The target is a NIPSNAP family protein from Caulobacterales.

Target sequence: MSVHLHVTLEVKAAGLPAFCEVMGEAVEILEERGWMLAGAFVQRTGRLNTVIDLWRLDDMNHFDTGLKAFLAHPRFAAIKAVLDETVISETIVFADEAPYAR

Starting nanobody, numbered sequentially along the chain: QVQLQESGGGLVQAGGSLRLSCAAAGRTFGINAVGWFRQAPGKEREFVGTMILFYDYAYYADSVKGRFIISRDNAKNTVYLQMNSLKPEDTAVYYCAAGPGFSKRENGYDYWGQGTQVTVSS

In silico complex, binder last:
Amino acid sequence: MSVHLHVTLEVKAAGLPAFCEVMGEAVEILEERGWMLAGAFVQRTGRLNTVIDLWRLDDMNHFDTGLKAFLAHPRFAAIKAVLDETVISETIVFADEAPYAR
Amino acid sequence: QVQLQESGGGLVQAGGSLRLSCAAAGRTFGINAVGWFRQAPGKEREFVGTMILFYDYAYYADSVKGRFIISRDNAKNTVYLQMNSLKPEDTAVYYCAAGPGFSKRENGYDYWGQGTQVTVSS
Repeated sequence: MSVHLHVTLEVKAAGLPAFCEVMGEAVEILEERGWMLAGAFVQRTGRLNTVIDLWRLDDMNHFDTGLKAFLAHPRFAAIKAVLDETVISETIVFADEAPYAR
Repeated sequence: QVQLQESGGGLVQAGGSLRLSCAAAGRTFGINAVGWFRQAPGKEREFVGTMILFYDYAYYADSVKGRFIISRDNAKNTVYLQMNSLKPEDTAVYYCAAGPGFSKRENGYDYWGQGTQVTVSS
């Protein structure tokens, strides 16, 4: 059964370009571990400067192994430094497909 | 429902260290982050740092970065705040908070402890 990971990040307006740059690096690292980025969106309305990343993983073990690889990656410290400066909030949700999903 | 209880506060000399504990009891469904806030007399409560429980990954306020370390013990359902190189400016009531994710804002957290006093003397 697939795991659907929904990450919502609120980012400082001035920090959004830098945030997007380091997230590009993070995505490459996680995709090398088999995480599938189903979508990455910057909200056009509602709370501005808010990013929604949708991931599909095989299972929770896949989440654990991908996360460990990211945290151990040589670029993690540099990525973390930018995230620490730019991210105001980060909410992580694990979800199942709704029964009406196609 | 989750109940949070802080401990470990007290009086310490400048340059010293303290470790605060935040113990959680009850149901933890939907709790993905545990954070620390502080409130000095006459000031607004301010963000100190938050650990995202899934990641063992923490965000810190600039004023404490490099001096404070958040860690956890899953077996005890407890999050710690290790405070090193303490300054008089760190004097405050420290609160732990729990919620669905990291936020630098108070309203990102649904559950709060009672607070524990930390006093750093010159």

All structures and binding effects here are computed estimates that only experiments could confirm.

Problem. True or false: replacing the binder's Y with D at position 55 is predicted to weaken binding relative to the starting baseline.

Solution. True, greatly. In CDR2, Y55 rests against target F63, L67 and I92 and hydrogen-bonds to E90. The variant has no reliable placement, probably because aspartate covers little of this hydrophobic patch and repels E90.

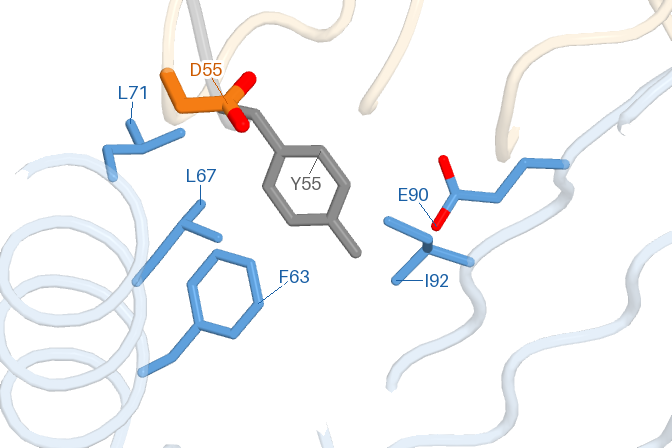
Y to D at position 55 near target F63, L67, E90 and I92, with the old side chain gray, the new orange and the target blue. Each close-up shows one of several predicted models, with close polar atoms joined by dashes; the text follows the consensus of the predictions, so the two can differ.

Problem. With N to H at position 32 and Y to F at position 57, is the binder predicted to hold on as well?

Solution. No, far less well. N32 in CDR1 hydrogen-bonds to the target's I92 backbone, while Y57 in CDR2 meets target F76 and K80. The variant's position is uncertain, and the two effects cannot be separated here.

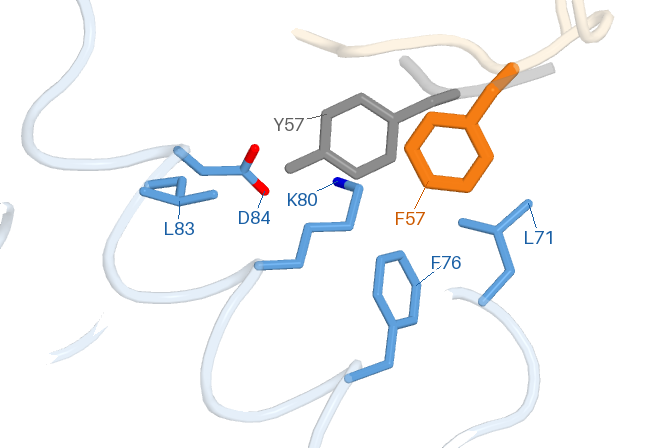
Y to F at position 57 near target F76 and K80.

Problem. How does R to L at position 105 fare in the prediction?

Solution. Worse. R105 in CDR3 forms a salt bridge with target E10, though it also lies near the positive R47. Leucine leaves the docking unsettled, suggesting that the bridge outweighs that repulsion.

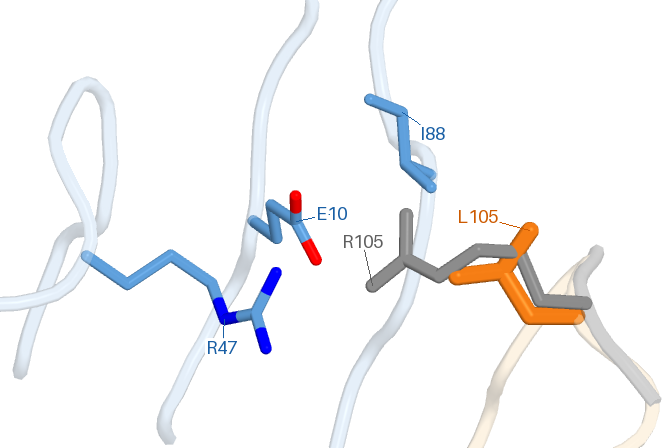
R to L at position 105, overlaid on the baseline pose, near target E10 and R47.

Problem. Does predicted binding get worse or better with F to N at position 102?

Solution. Much worse. F102 in CDR3 lies along target V87, I88 and S89 and shares a backbone hydrogen bond with E90. No dependable complex emerges with asparagine, which plausibly offers too little nonpolar surface.

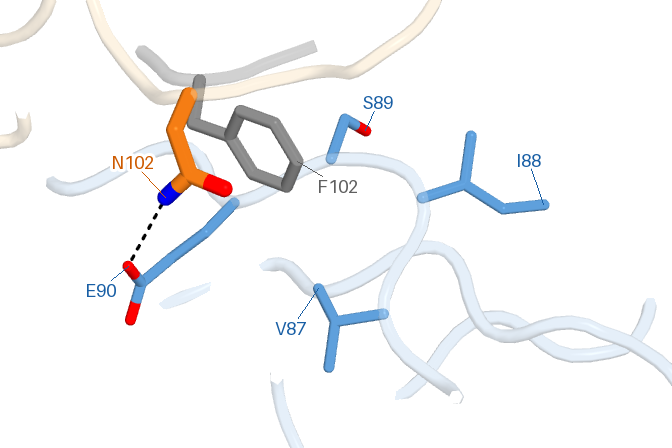
F to N at position 102 near target V87, I88, S89 and E90.

Problem. How would predicted binding shift with G to A at position 99?

Solution. It would strengthen greatly, and this variant becomes the baseline. Neither residue at this CDR3 position steadily touches the target. Elsewhere, binder K65 gains a salt bridge to target D84, I52 meets I92, and Y55 settles against E90, while Y57 leaves F76 and F102 leaves V87. Alanine restricts the backbone more than glycine, so it may steady the loop.

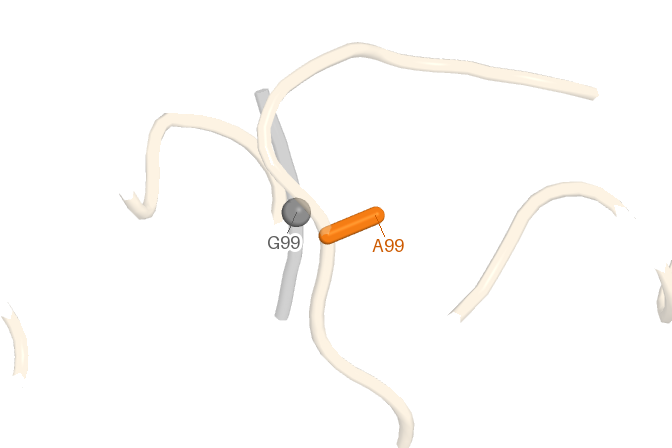
G to A at position 99, with no target residue close enough to draw.

Problem. True or false: Y to W at position 55 is predicted to bind less tightly than the baseline.

Solution. False, it binds more tightly in the model and is carried forward. W55 keeps tyrosine's contacts with target F63, L67, E90 and I92, including the E90 hydrogen bond, and also reaches L5 and V7. The larger ring seems to fill the hydrophobic patch better while still supplying a donor. Binder Y57 regains target F76, and I52 loses I92.

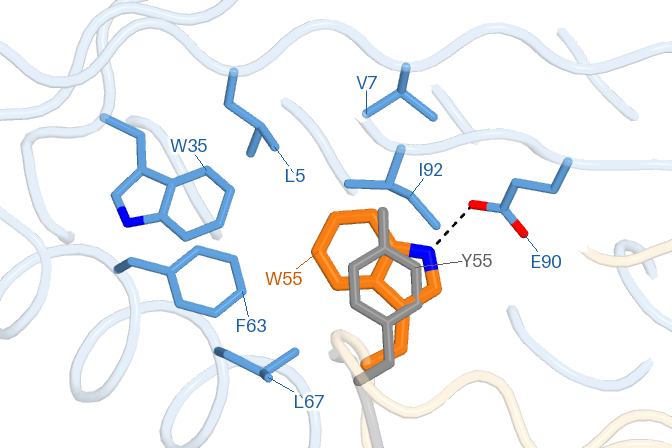
Y to W at position 55 near target L5, V7, F63, L67, E90 and I92.

Problem. With S to I at position 103, is the binder expected to hold on as well?

Solution. No, far less well. S103 in CDR3 only grazes target I88 and S89, but both its neighbours make backbone hydrogen bonds to that strand. Isoleucine gives no trustworthy pose, perhaps because its bulk disturbs this pairing.

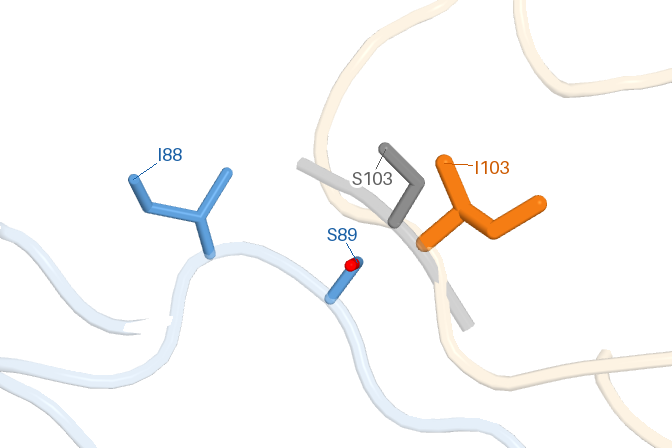
S to I at position 103, overlaid on the baseline pose, near target I88 and S89.

Problem. How is a variant with F to Y at position 54 and Y to R at position 57 predicted to fare?

Solution. Far worse, with no clear binding arrangement. In baseline CDR2, F54 touches target I92 and F94, and Y57 touches L71, F76 and K80. A hydroxyl might suit the first patch poorly, or arginine might repel K80, but neither replacement is isolated.

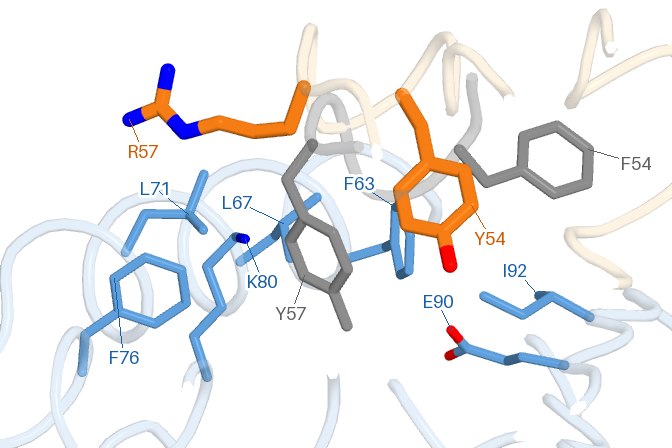
F to Y at position 54 and Y to R at position 57 near target F63, F76, K80 and I92.

Problem. Does modelled binding get worse or better with S to N at position 103?

Solution. Much worse. Asparagine presses against target S89, which serine only brushes. Binder F102 regains target V87, while binder K104 approaches the like-charged K12. These contacts hardly explain so large a loss, but alongside isoleucine the result suggests a need for a small residue.

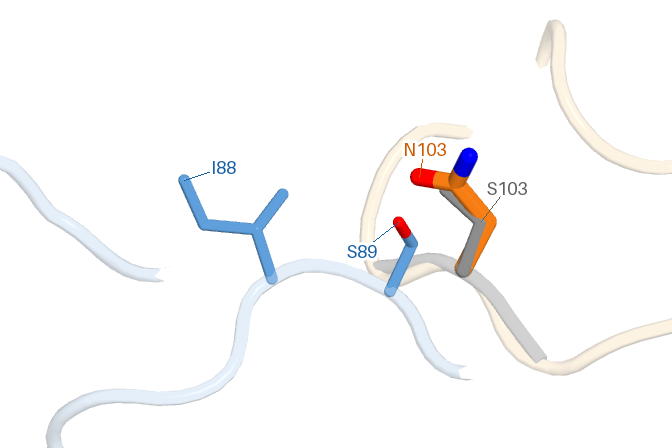
S to N at position 103 near target I88 and S89.

Problem. How would predicted binding shift with A to I at position 58?

Solution. It would weaken sharply. The backbone of A58 in CDR2 hydrogen-bonds to target K80, which isoleucine merely skims. Binder W55 also loses target L5, V7 and its E90 hydrogen bond, and K104 nears target K12. The branched side chain may displace the loop, at a cost that a new hydrogen bond from binder Y57 to D84 does not repay.

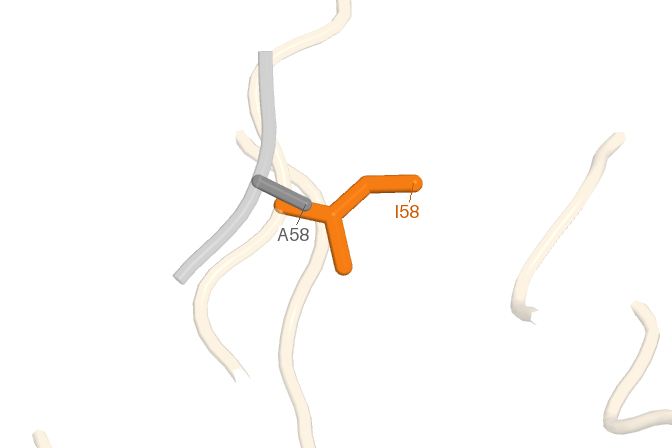
A to I at position 58, with no target residue close enough to draw.

Problem. True or false: A to G at position 99 with K to L at position 104 is predicted to weaken binding.

Solution. True, severely, and the pose becomes doubtful. K104 in CDR3 hydrogen-bonds to the backbone of target D84 and V87 and pairs its own backbone with I88. Leucine has no side-chain donor, but glycine also undoes an earlier gain, so either may contribute.

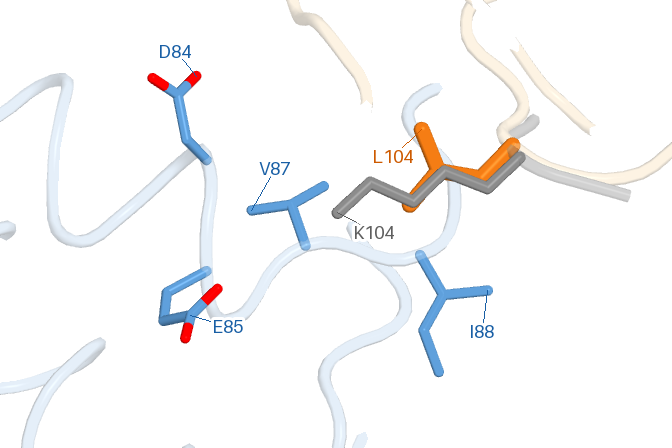
K to L at position 104, overlaid on the baseline pose, near target D84, V87 and I88.

Problem. With I to M at position 52 and S to I at position 103, is the predicted hold as good as the baseline's?

Solution. No, it is far poorer. I52 in CDR2 leans on target E90, and the variant cannot be placed reliably. Isoleucine at 103 is already very costly alone, so methionine's effect remains unknown.

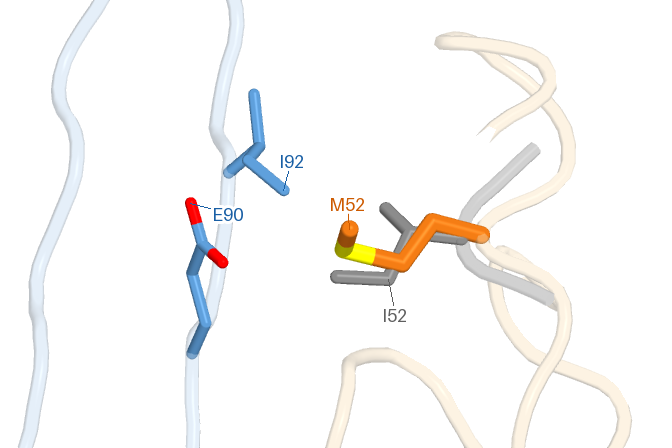
I to M at position 52, overlaid on the baseline pose, near target E90 and I92.

Problem. How does F to K at position 102 fare in the model?

Solution. Far worse. The baseline's F102 lies against target S89 and E90. Lysine might seem a partner for E90, yet no convincing complex forms, suggesting that a flexible, charged chain cannot replace the ring.

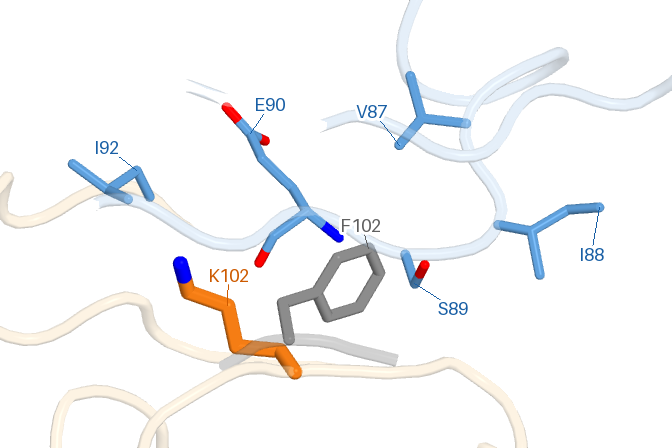
F to K at position 102, overlaid on the baseline pose, near target S89 and E90.

Problem. Is binding expected to get worse or better with F to I at position 102?

Solution. Much worse, again without a settled pose. Isoleucine keeps the hydrophobic character, so the flat aromatic shape is probably what suits target S89 and E90.

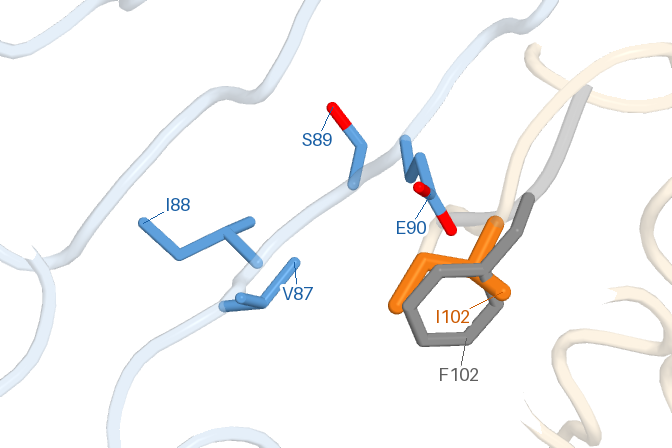
F to I at position 102 near target S89 and E90.

Problem. How would computed binding shift with F to E at position 54?

Solution. It would weaken greatly, leaving the docking uncertain. Glutamate puts a charge where the binder's ring meets target I92 and F94, and shedding water against those nonpolar side chains is probably costly.

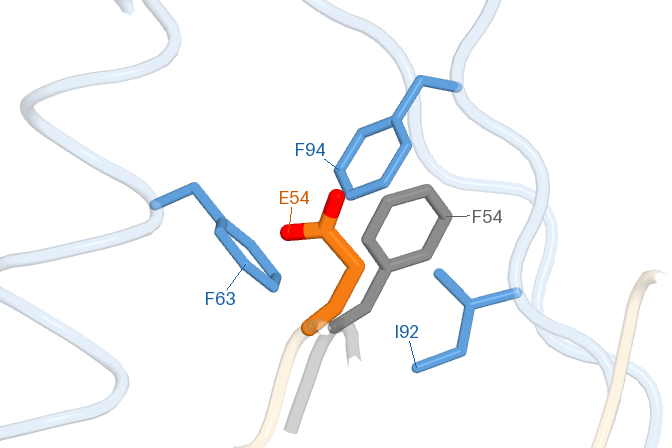
F to E at position 54 near target F63, I92 and F94.

Problem. True or false: Y to F at position 57, alone, is predicted to weaken binding.

Solution. False, predicted binding is roughly equal, and the baseline stays. Both rings touch target L71, F76 and K80, so the hydroxyl appears dispensable. Binder F102 gains target V87, I52 loses E90, and K104 nears K12. This points to histidine at 32 as the earlier pair's problem, although the baseline has since changed.

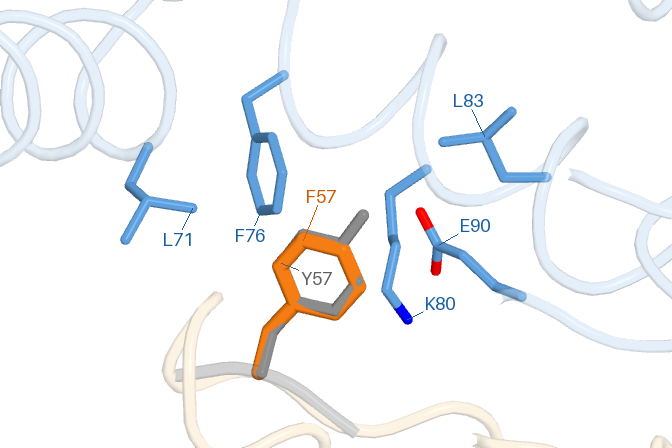
Y to F at position 57 near target L71, F76 and K80.

Problem. With Y to S at position 57 and G to D at position 101, is the binder predicted to hold on as well?

Solution. Yes, and even better, so both replacements are kept. Serine gives up target F76 and only brushes L71 and K80, while D101 in CDR3 rests against target T91, which glycine scarcely reaches. Binder Y59 trades contact with target D84 for closer contact with E90, I52 loses E90, W55 loses L67, and K104 nears K12. Neither replacement can be credited alone, but the ring at 57 is not essential here.

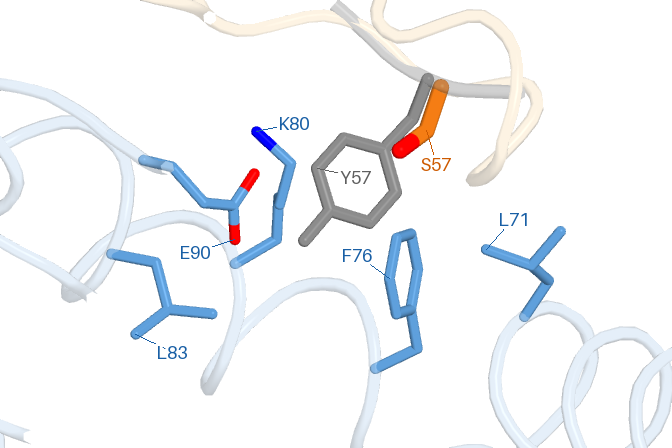
Y to S at position 57 near target L71, F76 and K80.

This last variant is the best overall, with far better predicted binding than the start and a confidently modelled interface. It carries W55, S57, A99 and D101.

Final sequence: QVQLQESGGGLVQAGGSLRLSCAAAGRTFGINAVGWFRQAPGKEREFVGTMILFWDSAYYADSVKGRFIISRDNAKNTVYLQMNSLKPEDTAVYYCAAAPDFSKRENGYDYWGQGTQVTVSS

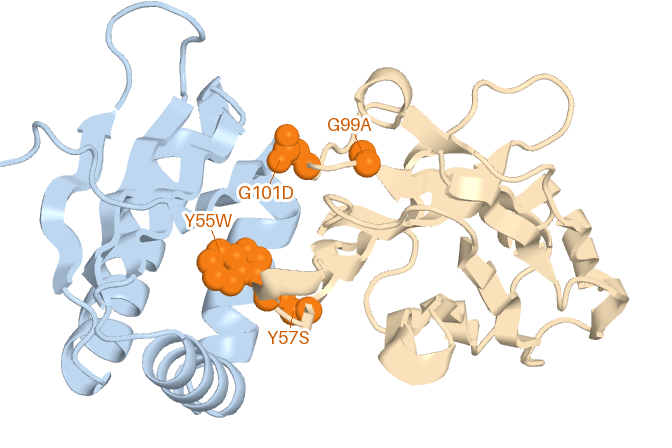
The final complex, with the target pale blue, the binder pale orange and the changed side chains as orange spheres.

The predictions favor aromatic binder residues at three positions: F54 against target I92 and F94, W55 across L5, V7, F63 and I92 with a hydrogen bond to E90, and F102 along S89 and E90. The backbones of binder F102 and K104 pair with the target strand, and Y59 adds another hydrogen bond to E90. Binder K65 and R105 form salt bridges with target D84 and E10, though only R105 is tested.

The models also prefer small residues at binder positions 58 and 103, alanine over glycine at 99, and S57 together with D101. They argue against acidic residues at 54 or 55, added bulk at 58 or 103, and giving up the ring at 102 or the positive charge at 105.